The starting design is a 115-residue nanobody, modelled against a saposin B-type domain-containing protein from Chitinophaga.

Target sequence: MEITFHILLHLKTMDGHENFGKFCMGHDREAAESIFHQLKGNSNVTDQCGLCLEFIEMHDNLPYNIRLMSCTLDQLAENVKIITKETFKRFAV

Starting nanobody: QVQLVESGGALVQPGGSLRLSCAASGFTVSLAYMRWYRQAPGKEREWVAGMEAFTGSTSYEDSVKGRFTISRDDARNTVYLQMNSLKPEDTAVYYCNVLRDDEYWGQGTQVTVSS

A model of the two together, with the target as the first chain:
Amino acid sequence: MEITFHILLHLKTMDGHENFGKFCMGHDREAAESIFHQLKGNSNVTDQCGLCLEFIEMHDNLPYNIRLMSCTLDQLAENVKIITKETFKRFAV
Amino acid sequence: QVQLVESGGALVQPGGSLRLSCAASGFTVSLAYMRWYRQAPGKEREWVAGMEAFTGSTSYEDSVKGRFTISRDDARNTVYLQMNSLKPEDTAVYYCNVLRDDEYWGQGTQVTVSS
Repeated sequence: MEITFHILLHLKTMDGHENFGKFCMGHDREAAESIFHQLKGNSNVTDQCGLCLEFIEMHDNLPYNIRLMSCTLDQLAENVKIITKETFKRFAV
Repeated sequence: QVQLVESGGALVQPGGSLRLSCAASGFTVSLAYMRWYRQAPGKEREWVAGMEAFTGSTSYEDSVKGRFTISRDDARNTVYLQMNSLKPEDTAVYYCNVLRDDEYWGQGTQVTVSS
């Protein structure tokens, strides 16, 4: 059984939300969850959110658990910085 | 409070059609993974069809592909399963299922396909 973590980026369009980005967060639950908990936004997500982040745990390509967050464009920019920096810290020596 | 209420189960002849409904409350269906499962007597509950959160991308178990269609009405916060070309093997209790933060189940609706 393969367990993977992802952060998906969704943008609201006239026909609903469209996926426009995906970060692969690896196989370590604690590391992936730690990064997601650092992100800036609002956990009370409605269908009116313009930008939505989806943290998803996949088991053999099937969704097992999700967490949602909405954010502003400025927060998205900060969140991308956080994801990038935290991901590459694991390879620094 | 999350609630799922299935309806539309009935007795139908082989080759017939039914549409099941899953009325949802306590969450927005477009922001969740919505799924249909079924359980025949003496068998394990099995996945039938699913719809992804946000994009609404659909997937189906091989035995129902081409016959069953999952769809969503965001205005009514309701998910449907259109079942065509029904076979006796489709006889089961059908359950609506949601994945968002946690997993939740409806009470089920009985579908019986018999001549």

Residues are numbered sequentially along each chain, not by an antibody scheme. Every structure and binding effect here is a prediction from computer-built interfaces, with nothing measured.

All three binding loops reach the target. In CDR1, T28 and L31 rest on the target's V45–D47 loop, while Y33 and R35 lie near its P63. From CDR2, F54 sits on a strand surface around target H10, H17 and C52. CDR3 runs along the target's P63–L68 strand.

Each round makes substitutions in the baseline, the best design so far, and is compared with it. Substitutions always refer to the nanobody.

## Round 1: F54Y

The nanobody's F54 lies against target H10, H17, C52, E54 and L68. What does adding a hydroxyl do?

Result: The variant ranks far lower, and cannot be placed reliably on the target. The site may have no room or partner for the polar group.

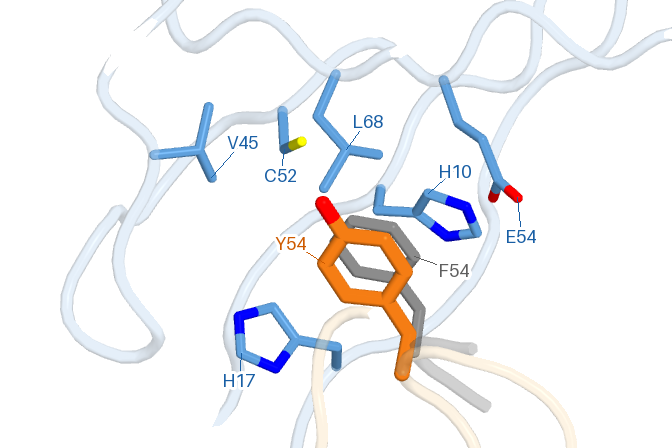
F54Y near target H10, H17, C52 and E54, with the old side chain gray, the new one orange and target residues blue. Throughout, dashed lines are the polar contacts of just the one model drawn; a bond that most other predictions lack is treated as absent in the text.

## Round 2: S30N

S30 only grazes target D47. How does the longer asparagine fare?

Result: Predicted affinity is about the same. N30 hydrogen-bonds to D47, but the nanobody's L31 loses contact with that residue, perhaps cancelling the gain. The baseline stays.

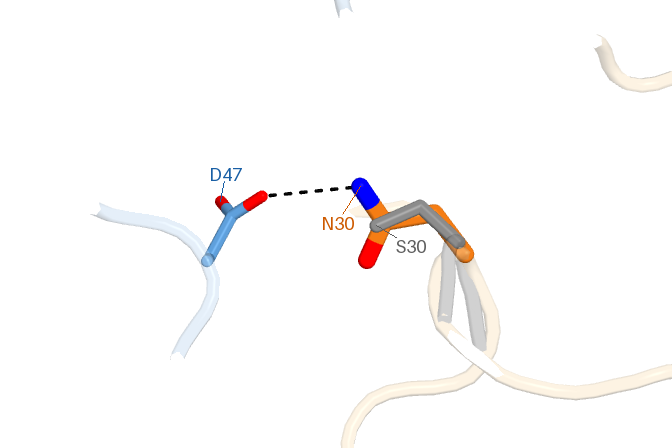
S30N beside target D47.

## Round 3: L31F

L31 rests on target V45, T46 and D47. What happens with an aromatic ring here?

Result: The substitution is predicted to weaken binding. F31 keeps those partners and adds target H17 and C49, so the contacts alone do not explain the drop.

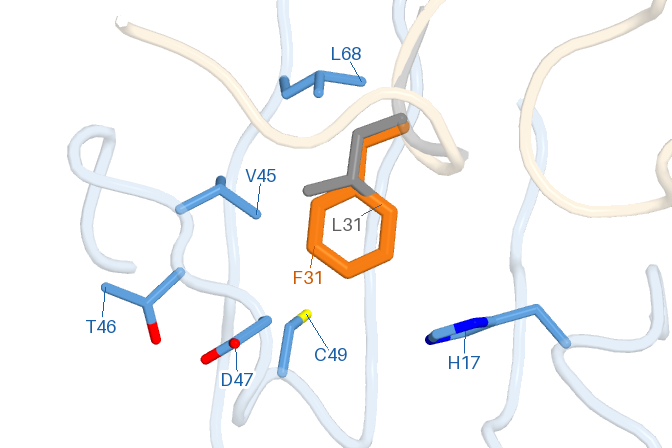
L31F with target H17, V45, T46, D47 and C49.

## Round 4: F54N and D101W

F54 covers the target's H10/H17 patch, while D101 hydrogen-bonds through its backbone to target I66 and R67. What if they become asparagine and tryptophan?

Result: The pair is predicted to be very damaging, leaving no dependable binding position. Either substitution could be responsible.

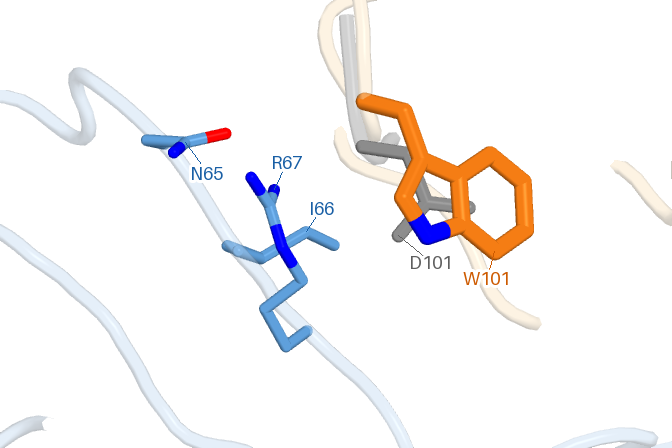
D101W near target N65, I66 and R67, with the variant laid onto the earlier design's pose.

## Round 5: L31Y and L99S

L31 meets the target's V45–D47 loop, and L99 lies along its P63, Y64 and N65. How do tyrosine and serine compare?

Result: The ranking hardly moves, and the baseline stays. Y31 hydrogen-bonds to target D47's backbone, and S99 to target Y64, N65 and I66. Nanobody Y33 loses its bond to target E54, so gains and losses may balance.

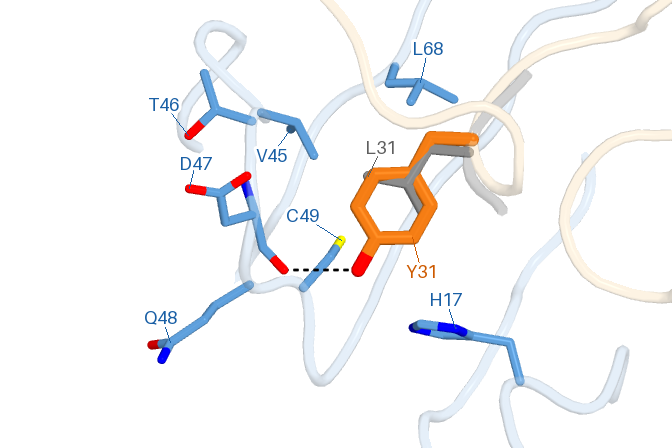
L31Y with target H17, V45, D47, C49 and L68.

## Round 6: D101L

D101's bonds to target I66 and R67 use its backbone. Does its side chain matter?

Result: D101L is expected to be a much weaker binder, with no trustworthy pose. Aspartate's negative charge may suit the positive R67 nearby, or help shape CDR3. Neither leucine nor tryptophan supplies that charge.

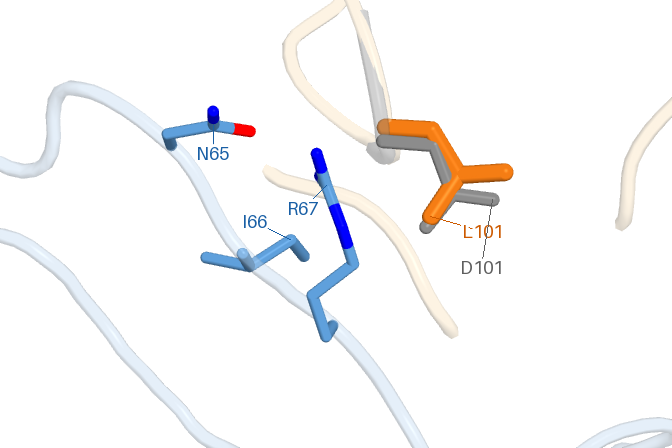
D101L near target N65, I66 and R67.

## Round 7: L31I and A53G

L31 touches target V45, T46 and D47, while A53 has no consistent partner. What do these modest substitutions do?

Result: They are predicted to be tolerated, without displacing the baseline. I31 keeps leucine's partners, as suits a similar side chain, and G53 makes no lasting contact. Elsewhere, nanobody L99 gains target I66, while Y33 loses target E54 and I56.

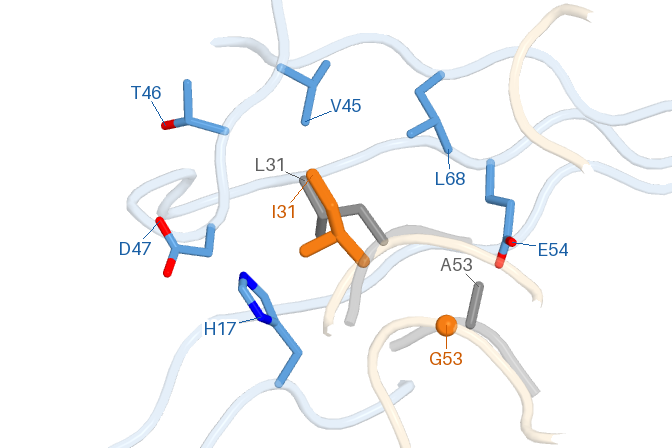
L31I and A53G with target V45, T46, D47 and E54.

## Round 8: F54Y and R100G

F54 sits by target H10 and H17, and R100 leans on target L68. How does tyrosine at 54 fare alongside glycine at 100?

Result: Predicted affinity is far lower, and the binding position is uncertain. F54Y did this alone, so we learn little about R100G.

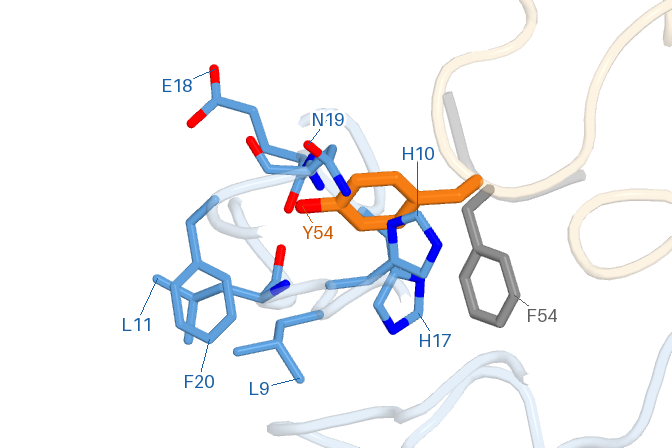
F54Y near target H10, H17, N19 and F20, with the variant laid onto the earlier design's pose.

## Round 9: T55Y and D102E

T55 brushes target H10, H17 and N19, and D102 skims target N65. What do longer side chains do at these edges?

Result: The variant ranks lower. Y55 only grazes H17, and E102 finds no regular partner. Nanobody Y33 loses target E54 and I56, but it did so in round 7 without penalty, leaving the cause unclear.

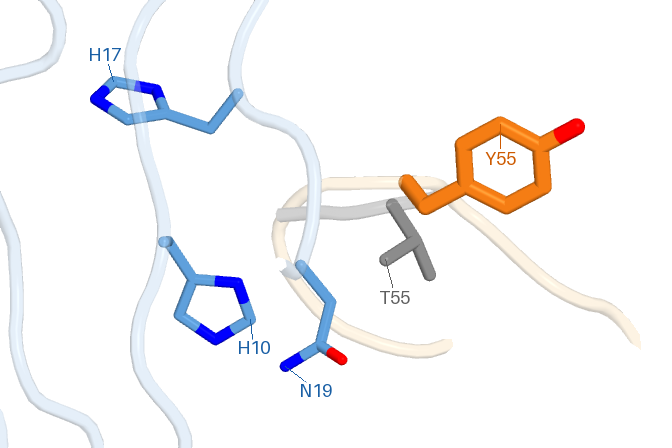
T55Y beside target H10, H17 and N19.

## Round 10: F54G

F54's ring spans target H10, H17, C52, E54 and L68. What if the side chain is removed?

Result: This is predicted to weaken binding sharply, and no convincing pose emerges. Glycine probably leaves the patch uncovered and may loosen CDR2.

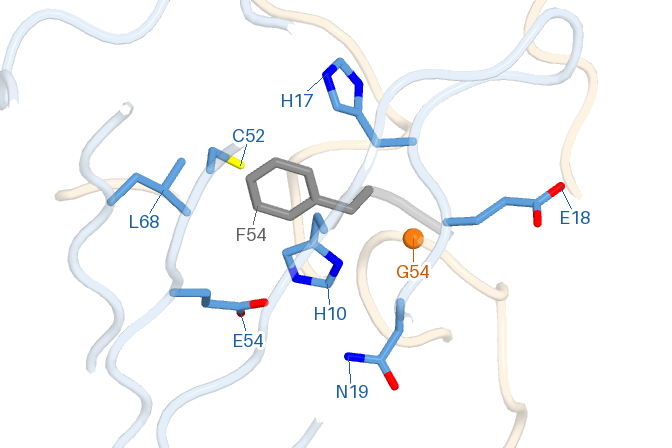
F54G with target H10, H17, C52, E54 and L68.

## Round 11: S30V and F54L

S30 is just within reach of target D47, and F54 occupies the H10/H17 patch. How do valine and leucine fare?

Result: Predicted affinity is far higher, and this becomes the baseline. V30 rests against D47, while L54 keeps target H10, H17 and C52 but leaves target E54 and L68. Nanobody L31 gains L68, and D101's backbone bonds to target N65. A compact hydrophobic residue at 54 may seat the loops better, though neither substitution is tried alone.

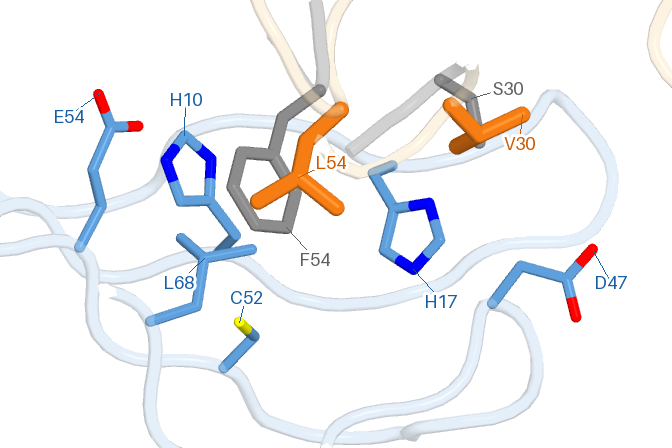
F54L and S30V with target H10, H17, D47 and C52.

## Round 12: L54T

L54 touches target H10, H17 and C52. What does the shorter, polar threonine do?

Result: It is predicted to be highly damaging. T54 keeps both histidines but loses C52, and nanobody L31 leaves the target's V45–D47 loop. Despite some new contacts elsewhere, threonine seems too small or polar to anchor this region.

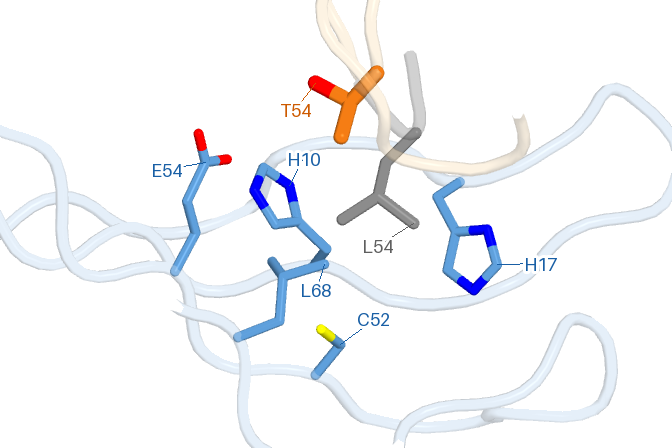
L54T with target H10, H17 and C52.

## Round 13: Y33I

Y33 hydrogen-bonds to target E54 and lies against target I56, P63 and I66. How does isoleucine compare?

Result: Y33I is expected to be a stronger binder and becomes the baseline. I33 keeps only P63 and I66. A compact nonpolar group may fit these hydrophobic residues well enough to outweigh the lost hydrogen bond.

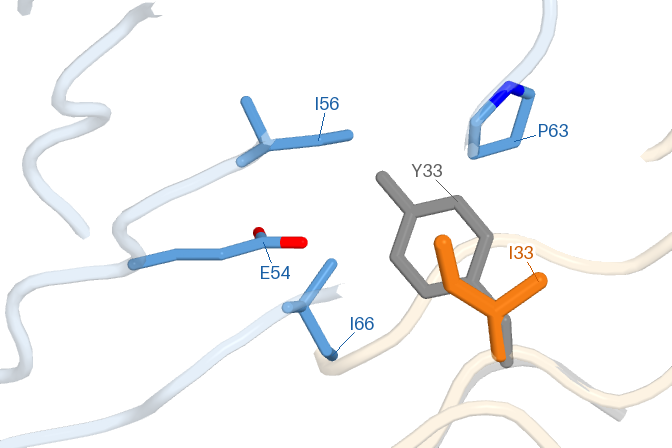
Y33I with target E54, I56, P63 and I66.

## Round 14: L54T

L54 still contacts target H10, H17 and C52. How does threonine fare with I33 in place?

Result: It again ranks far lower, this time without a reliable pose. The apparent need for hydrophobic bulk at 54 holds in both backgrounds.

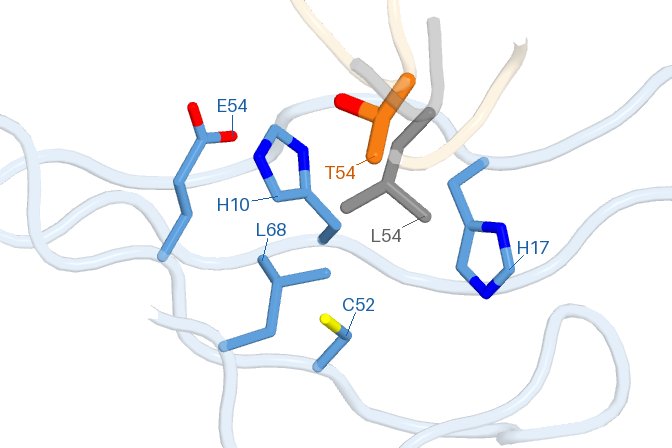
L54T near target H10, H17, C52 and L68.

## Round 15: L99A

L99 lies along target P63, Y64 and N65. What does trimming it to alanine do?

Result: The substitution is predicted to be advantageous and joins the baseline. A99 touches only N65, but nanobody I33 gains target Y64 and N65, and R35 bonds to Y64's backbone. Although D102 loses a backbone bond to N65, less bulk may let these neighbors approach the strand.

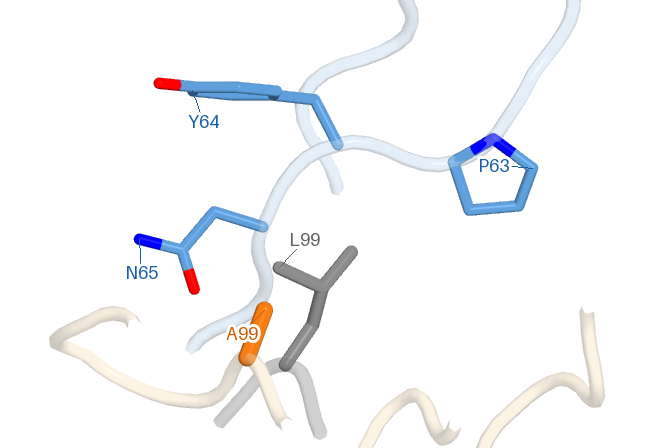
L99A with target P63, Y64 and N65.

## Round 16: I33D and R100G

I33 contacts target P63 through I66. R100 lies against target I66 and L68, its backbone bonded to N65. What happens with aspartate and glycine?

Result: Predicted affinity is far lower. The nanobody adopts a different pose, where neither new residue holds a contact. A charge facing hydrophobic residues and the loss of arginine's long side chain could each contribute.

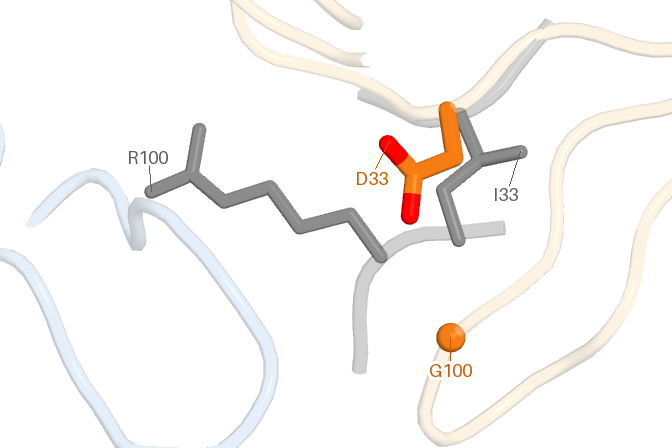
R100G and I33D, with the old binder laid onto the new pose and no target residue close enough to draw.

## The final design

The best design comes from round 15 and carries S30V, Y33I, F54L and L99A. It ranks far higher than the start, with a confidently predicted interface.

Final nanobody: QVQLVESGGALVQPGGSLRLSCAASGFTVVLAIMRWYRQAPGKEREWVAGMEALTGSTSYEDSVKGRFTISRDDARNTVYLQMNSLKPEDTAVYYCNVARDDEYWGQGTQVTVSS

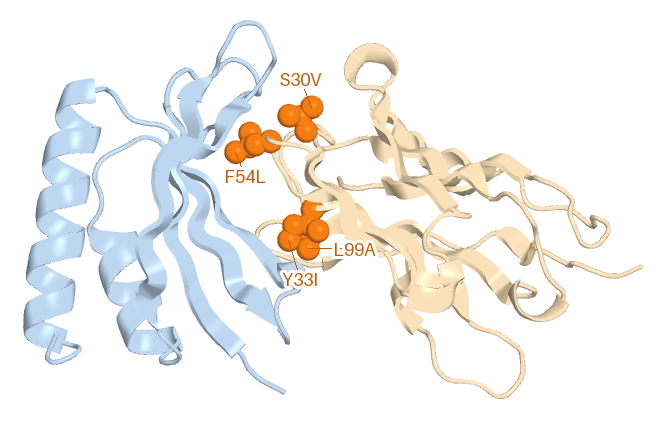
The final complex, with the target pale blue, the nanobody pale orange and side chains that differ from the start as orange spheres.

## What this target wants

At nanobody position 54, the predictions favor a hydrophobic side chain covering target H10, H17 and C52. The best design uses leucine, and phenylalanine is workable. Tyrosine, threonine and glycine are strongly disfavored.

Along the target's P63–L68 strand, they favor compact nonpolar residues: isoleucine at 33 and alanine at 99. Nanobody R35, R100 and D101 supply hydrogen bonds there, and framework W47 and CDR2 E52 touch target L62 and P63. Keeping D101, which forms a salt bridge with target R67 in the final model, is favored over a hydrophobic replacement. Combining aspartate at 33 with glycine at 100 is best avoided.

At the target's V45–D47 loop, the favored design uses valine at 30 and leucine at 31, where phenylalanine ranks lower. Overall, the predictions favor modest, well-fitting hydrophobic side chains, and extra bulk or hydrogen bonds bring no assured gain.